Sequence changes in a three-helix minibinder against an ABM domain-containing protein

The target is a bacterial ABM domain-containing protein, and its sequence is MDQICLVVPVQPGKSDDAREFMDELEKSRMADYAASEERIGITKEVWFLAGTPGGDTLVAYIESDDFGEALTRFSGSQNDFDLWFKQRLADSTGVDLNNPPEMTLPELLSSYSSELSVA
The binder is a 70-residue minibinder, and its starting sequence is SEELRRLLREAEEVQRQATTEDQRYFIQELVTQMEAQLAAAKTDEAREAVLRMYINMMQKALENFRELAQ

The two are predicted to dock like this:
Amino acid sequence: MDQICLVVPVQPGKSDDAREFMDELEKSRMADYAASEERIGITKEVWFLAGTPGGDTLVAYIESDDFGEALTRFSGSQNDFDLWFKQRLADSTGVDLNNPPEMTLPELLSSYSSELSVA
Amino acid sequence: SEELRRLLREAEEVQRQATTEDQRYFIQELVTQMEAQLAAAKTDEAREAVLRMYINMMQKALENFRELAQ
Repeated sequence: MDQICLVVPVQPGKSDDAREFMDELEKSRMADYAASEERIGITKEVWFLAGTPGGDTLVAYIESDDFGEALTRFSGSQNDFDLWFKQRLADSTGVDLNNPPEMTLPELLSSYSSELSVA
Repeated sequence: SEELRRLLREAEEVQRQATTEDQRYFIQELVTQMEAQLAAAKTDEAREAVLRMYINMMQKALENFRELAQ
């Protein structure tokens, strides 16, 4: 299982766009979102908006059995929801997930879950 | 390698277009991230892809700053 952190600066003036994007994702598009995550193999995805002196930053925590494969499948997807998601992320951050470069992700240092004592 | 040098110069040129304190601060955050990814990259092709993405993000940021100033 991969535990992934993504840290992406929000484009100037686009913080409200980012909030709307995430609000739509959770409230009006959750069924499509869940279907997309199941298609690509993501089992948990949490988004945060963090403030800094220079602007806001989107932070994602993601769990997947194989994040590299998930990113490959998502990148190549022509599904309408996936295209919408990629466009909204590009609008908010400038990141184009249709052609993502090979990148080093933040290093996982430590994790704890009480869920291990239940499972 | 010639394309890599061209992209490095283009990134520097875009960075120089940041003239206000807010612009320089935001662009510097992107440059810091870009430099970390360039140092980790294993091939020139990977470095070129990183440069293209961050150049695009910086150019978009400068355009967005201009729109906010209107």
Every structure and every outcome below is computed by a structure prediction model, not measured, so whether any of these designs really binds is unknown.

The first mutant carries two replacements, Leu30 to Glu on helix 2 and Ala61 to Tyr on helix 3. Its predicted binding is greatly reduced, and the starting sequence remains the working design. Leu30 rests against target Pro9, while Ala61 sits against target Pro12 and its backbone hydrogen-bonds to target Gln11. With both changed, the model finds no dependable placement for the binder. A likely reason is that a charged Glu is a poor partner for a nonpolar proline, though the bulkier Tyr61 may matter as much.

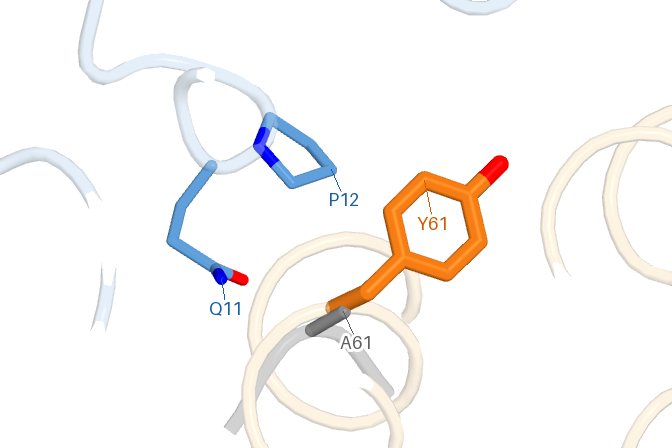
Ala61 to Tyr beside target residues Gln11 and Pro12, with the old side chain in gray, the new one in orange and the target in blue. Here and below, any dashes link polar atoms that lie close in one sampled model; the discussion ignores those that don't recur across predictions.

The next mutant combines Lys60 to Gln and Ala61 to Asn, neighbors on helix 3. By the model it is far less likely to bind, and the working design stays as it is. Lys60 lies along target Gln11 and Gly94, and Ala61 makes the contacts already described. The docked arrangement is lost here too. Asn is larger and more polar than Ala, which may suit the spot beside Pro12 poorly, but the pair cannot be separated.

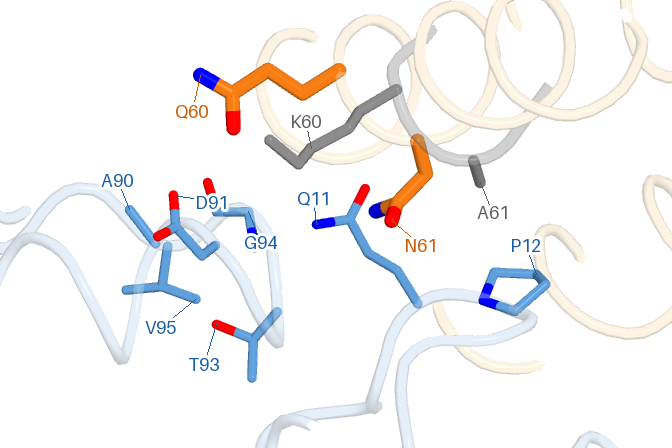
Lys60 to Gln and Ala61 to Asn, shown with target residues including Gln11, Pro12 and Gly94.

A triple mutant follows: Tyr25 to Arg on helix 2, with Met53 to Gln and Phe65 to Ala on helix 3. It ranks worse in the predictions, so none of the three is kept. Arg25 touches target Pro53 where Tyr25 touched Gly54. Gln53 keeps Pro101, gives up Met103, and gains Val95 and Asp96, including a side-chain hydrogen bond to the backbone of Asp96. Ala65 has almost no contact left with Pro12, where Phe65 had a firm one, and Lys60 loses Gly94. The small Ala65 probably costs nonpolar contact that the new hydrogen bond does not repay.

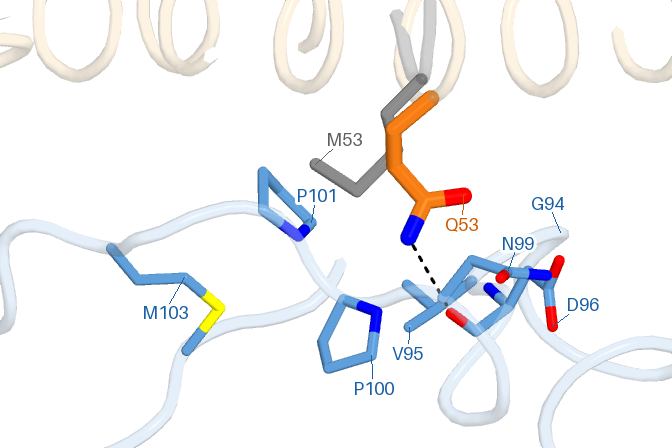
Met53 to Gln near target residues Val95, Asp96, Pro101 and Met103.

In the next mutant, Gln37 on helix 2 changes to Lys and Met57 on helix 3 changes to Arg. The combination is predicted to be severely damaging and is dropped. Gln37 lies against target Met103, and its side chain hydrogen-bonds to the backbone of Thr104. Met57 covers Gly94 and Val95, while its backbone hydrogen-bonds to Gln11. The mutant has no reliable predicted position. Two added positive charges next to largely nonpolar contacts are a plausible cause.

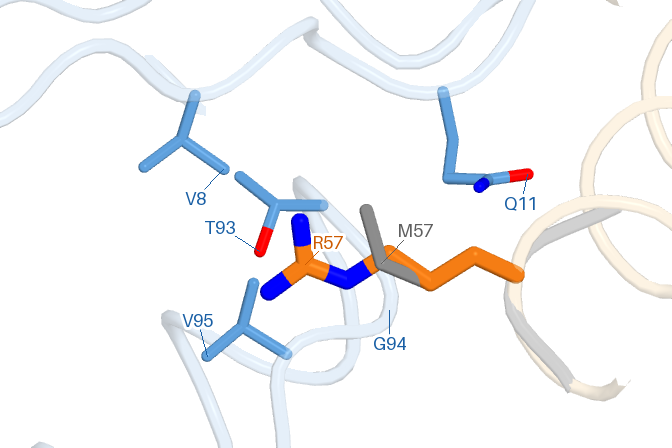
Met57 to Arg, laid onto the earlier design's pose, with target residues Gln11, Thr93, Gly94 and Val95.

Now Gln37 becomes Phe, and Leu68, near the end of helix 3, becomes Ala. Predicted affinity decreases sharply, and the working design is unchanged. Phe37 cannot make the side-chain hydrogen bond that Gln37 makes to the backbone of Thr104, and Ala68 is much smaller than the leucine that covers target Pro12 and Gly13. Either loss could contribute to the uncertain docking.

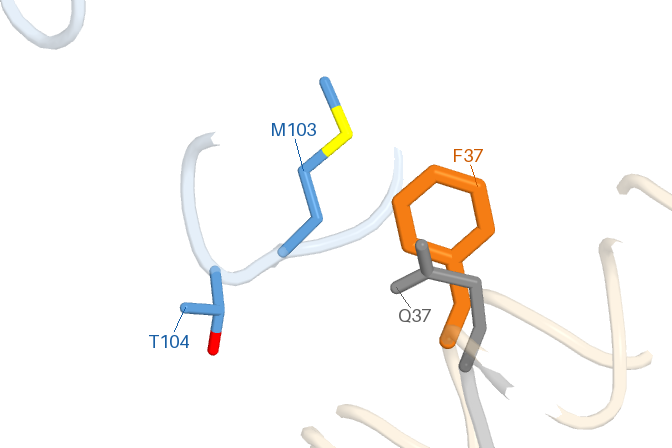
Gln37 to Phe beside target residues Met103 and Thr104.

Tyr25 to His and Asn64 to Tyr make up the next mutant. It ranks far worse by the model, and neither replacement is carried forward. On helix 2, Tyr25 contacts target Gly54. On helix 3, Asn64 hydrogen-bonds to Gln11 and touches Pro12. No trustworthy complex is predicted after the change, perhaps because the larger Tyr64 does not fit where Asn64 sat.

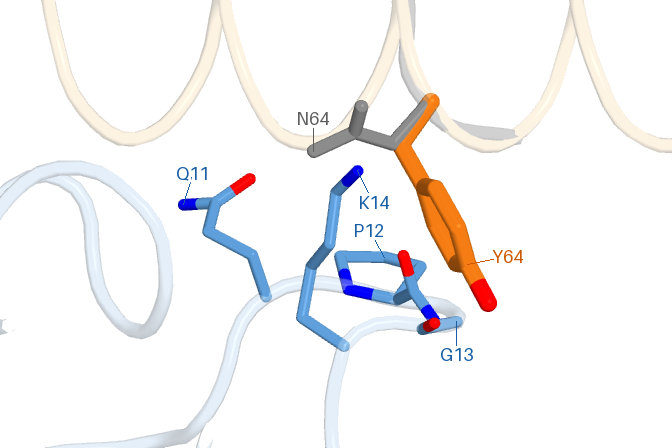
Asn64 to Tyr, laid onto the earlier design's pose, near target residues Gln11, Pro12, Gly13 and Lys14.

Another triple mutant has Phe26 to Leu on helix 2, plus Met57 to Thr and Asn64 to Gln on helix 3. Its predicted binding is strongly reduced, and the working design stands. Phe26 spans target Pro9, Val10 and Pro12, so replacing it with Leu removes an aromatic ring from a proline-rich patch. That may hurt, but Thr57 is also smaller than Met57, and Gln64 is longer than Asn64. With the binder no longer settled on the target, their shares cannot be told apart.

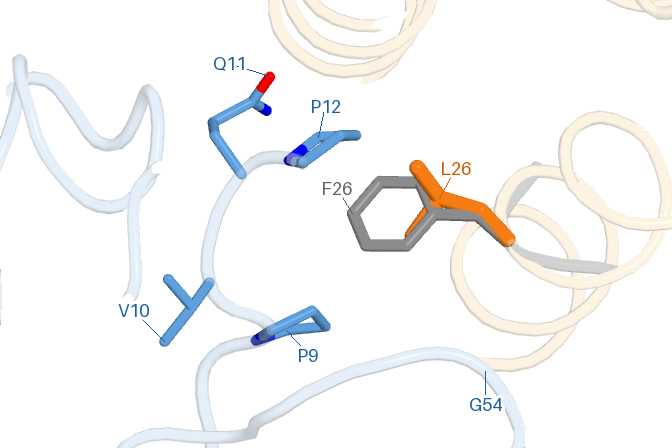
Phe26 to Leu, laid onto the earlier design's pose, with target residues Pro9, Val10 and Pro12.

Next come Phe26 to Met, Ala49 to Leu and Asn64 to Asp together. The model again predicts a large loss of binding, and all three are discarded. Met26 also lacks the ring, Leu49 is bulkier than the alanine that touches target Pro101, and Asp64 puts a negative charge where a neutral Asn met Gln11. The predicted docking falls apart, and the loss of the ring at 26 is one reasonable explanation among several.

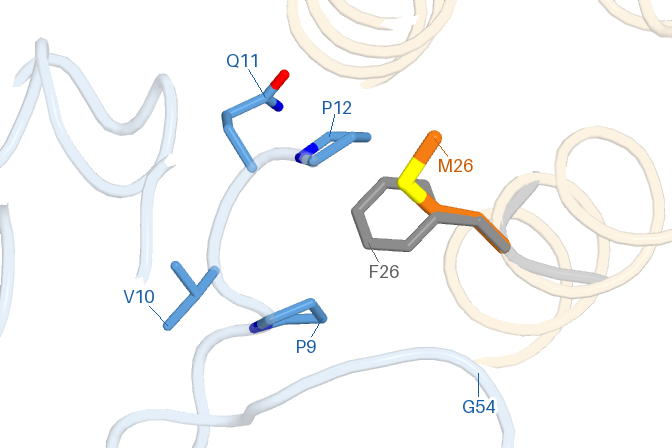
Phe26 to Met, laid onto the earlier design's pose, with target residues Pro9, Val10 and Pro12.

Two helix 2 positions change in the following mutant, Tyr25 to Lys and Gln37 to Val. It is far less likely to bind, by the model, and the working design remains. Lys25 holds no lasting contact with the target, whereas Tyr25 touched Gly54. Val37 only grazes Met103, and its nonpolar side chain cannot replace the hydrogen bond to the backbone of Thr104. Both ends of the helix 2 contact therefore seem weakened.

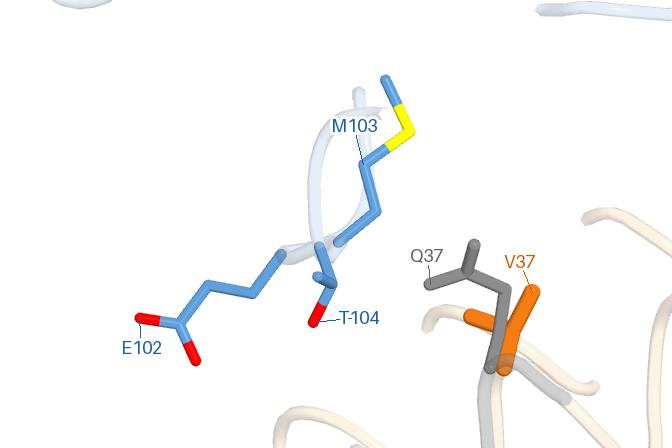
Gln37 to Val with target residues Glu102, Met103 and Thr104.

The next mutant pairs Gln37 to Asn with Met53 to Phe. Predicted binding is improved, so both replacements enter the working design. Asn37 still lies against target Met103 but, in this model, loses the hydrogen bond to Thr104. Phe53 keeps Pro101 and Met103 and adds Val95, while Gln33 loses Pro9. The wider nonpolar contact of the aromatic Phe53 may outweigh those losses.

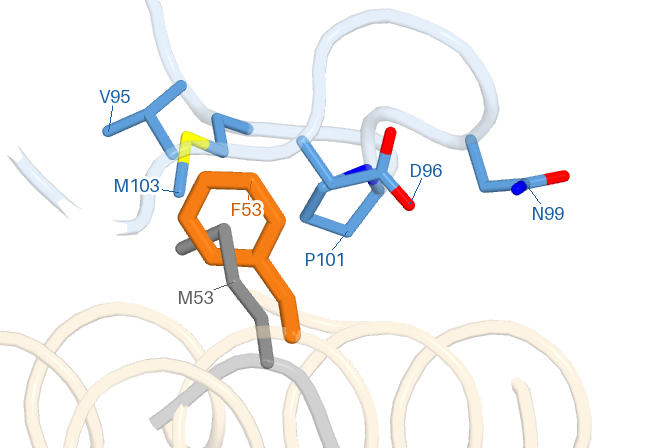
Met53 to Phe with target residues Val95, Pro101 and Met103.

Lys60 to Gln and Ala61 to Asn now return, this time alongside Asn37 and Phe53. The pair is again predicted to be highly damaging, and the working design keeps Lys60 and Ala61. The old residues make the same contacts as before, with Gln11, Pro12 and Gly94, and the model once more cannot settle the binder. The added size and polarity of Asn61 remain a possible reason, and the improved background does not rescue the pair.

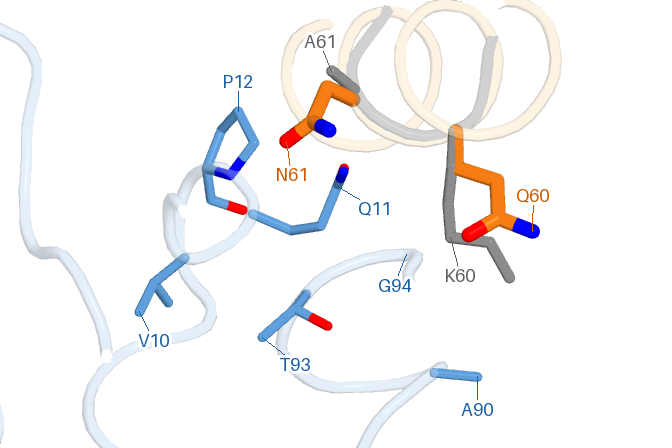
Lys60 to Gln and Ala61 to Asn, laid onto the earlier design's pose, with target residues including Gln11, Pro12 and Gly94.

A further triple mutant has Leu30 to Tyr, Phe53 to Leu and Asn64 to Asp. It ranks far worse in the predictions, and nothing is carried over. Leu30 touches target Pro9, Phe53 covers Val95, Pro101 and Met103, and Asn64 hydrogen-bonds to Gln11. Leu53 is nonpolar but lacks the aromatic ring, which may cost contact. Since the complex is not predicted with any certainty, the blame cannot be divided.

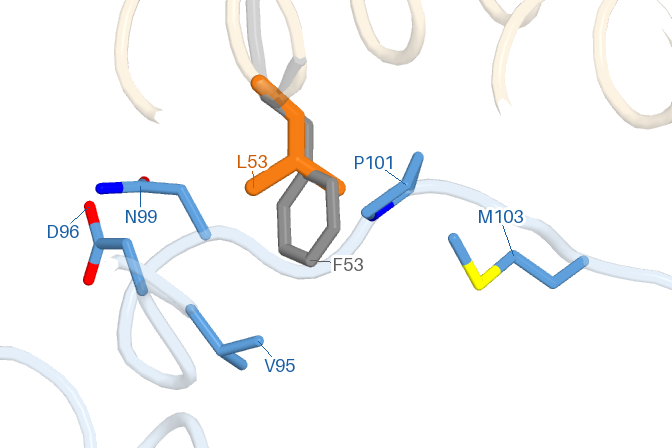
Phe53 to Leu, laid onto the earlier design's pose, with target residues Val95, Pro101 and Met103.

On helix 3, Ala49 to Lys is now combined with Phe65 to Trp. The mutant ranks better by the model, and both replacements join the working design. Ala49 only touched target Pro101. Lys49 keeps that contact, and its side chain adds hydrogen bonds to Asn99 and to the backbone of Pro100. Trp65 stays on Pro12, as Phe65 did. The new polar contacts of Lys49 are the clearest visible gain, though Trp65 may also help.

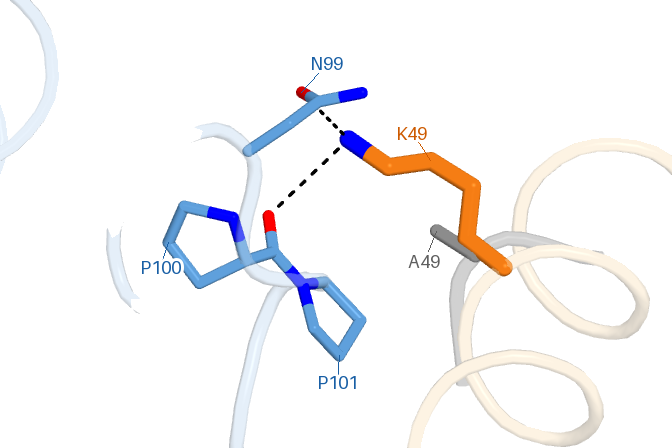
Ala49 to Lys with target residues Asn99, Pro100 and Pro101.

The next mutant has one replacement on each helix: Leu8 to Glu, Phe26 to Tyr and Met57 to Gln. It is predicted to be advantageous, and all three are kept. Position 8 has no steady target contact before or after. Tyr26 still covers Pro9, Val10 and Pro12, reaches Gly54, and gains side-chain hydrogen bonds to Gln11 and to the backbone of Val10. Gln57 keeps the contacts of Met57, including the backbone hydrogen bond to Gln11. Tyr26, which retains the ring and adds a polar group, offers the most visible explanation.

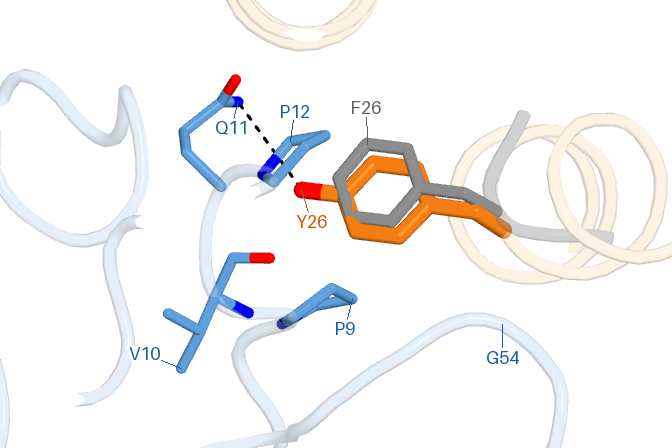
Phe26 to Tyr with target residues Pro9, Val10, Gln11, Pro12 and Gly54.

Tyr25 to Leu and Leu30 to Asn, both on helix 2, are tried next. Predicted affinity decreases, and the working design keeps Tyr25 and Leu30. Tyr25 now spans target Thr52, Pro53 and Gly54, but Leu25 holds only Pro53, and Asn30 loses Pro9. Elsewhere, Gln33 loses its hydrogen bond to the backbone of Val7, and Lys49 swaps its contacts with Asn99 and Pro101 for one with Glu102. New hydrogen bonds from Glu29 to Thr52 and from Gln57 to the backbone of Thr93 do not appear to compensate for the lost nonpolar contact.

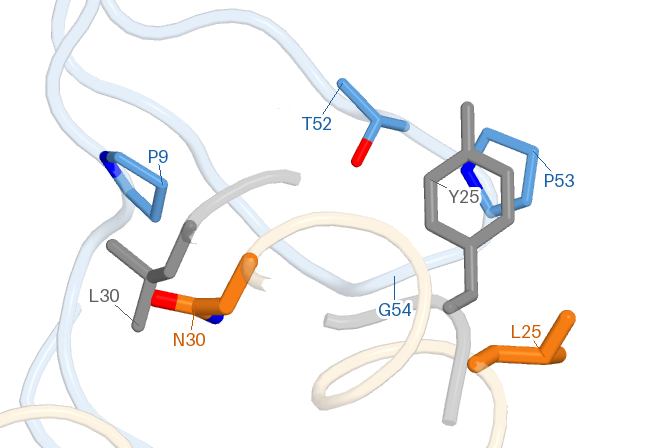
Tyr25 to Leu and Leu30 to Asn with target residues Pro9, Thr52, Pro53 and Gly54.

Gln57 to Met and Trp65 to Phe put the starting side chains back at two helix 3 positions. This mutant ranks worse, by the model, and neither replacement is kept. Met57 and Phe65 touch the same target residues as Gln57 and Trp65 did. The visible losses are on helix 2, where Tyr25 leaves Pro53, Tyr26 leaves Gly54 and Leu30 leaves Pro9. The contacts do not show why changes on helix 3 would cause this.

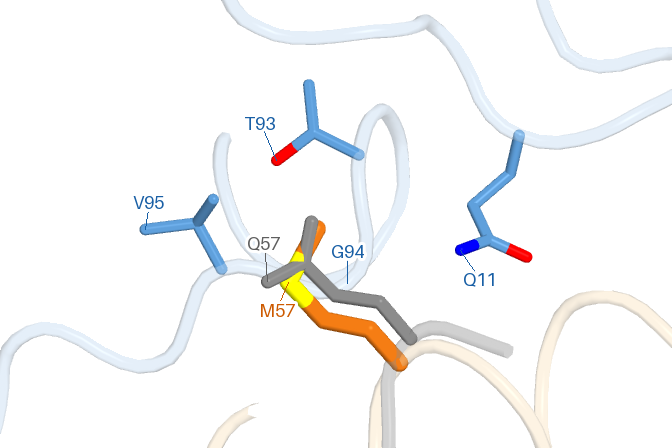
Gln57 to Met with target residues Gln11, Thr93, Gly94 and Val95.

The best design overall is therefore the working design that carries Glu8, Tyr26, Asn37, Lys49, Phe53, Gln57 and Trp65. Its predicted binding is far better than that of the starting sequence, and the model is confident of the interface. In it, the side chain of Asn37 again hydrogen-bonds to the backbone of Thr104.

The sequence of this best design is SEELRRLEREAEEVQRQATTEDQRYYIQELVTQMEANLAAAKTDEAREKVLRFYINQMQKALENWRELAQ

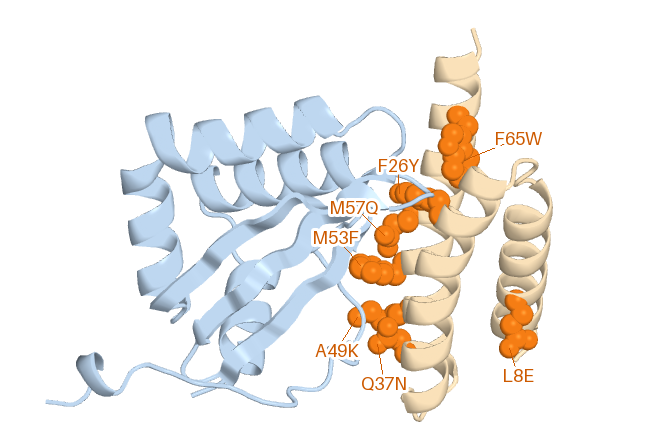
The whole final complex, with the target in pale blue, the binder in pale orange and the side chains that differ from the start as orange spheres.

What this target wants, as far as the predictions show, is a binder whose helices 2 and 3 cover its prolines with nonpolar and aromatic side chains and meet its polar groups at a few chosen points. Because replacements always came in groups, each lesson is a tendency, not a proven effect of one residue.

On helix 2, the predictions favor an aromatic residue at 26, best as Tyr, against Pro9, Val10 and Pro12; the mutants with Leu or Met there fare badly. They also favor keeping Tyr25, since Arg, His, Lys and Leu all appear in weaker mutants, and Leu30, since Glu, Tyr and Asn do too. Position 37 seems to suit a short, neutral, polar side chain: Asn is in an improved mutant, while Lys, Phe and Val are in poor ones.

On helix 3, Phe53 is favored over Met, and Gln and Leu appear only in mutants that lose ground. Lys49 suits the polar groups around Asn99 and Pro100, whereas Leu49 occurs in a failed combination. Trp65 seems preferable to Phe, and Ala65 leaves Pro12 poorly covered. Gln57 is the favored choice over Met, Arg and Thr, although its contacts match those of Met. Small Ala61 and neutral Asn64 are best left alone, as every mutant that changes either one does much worse. Lys60 and Leu68 also look worth keeping, on thinner evidence. The main things to avoid are charge or lost bulk against the prolines, and extra size where Ala61 sits close to the target.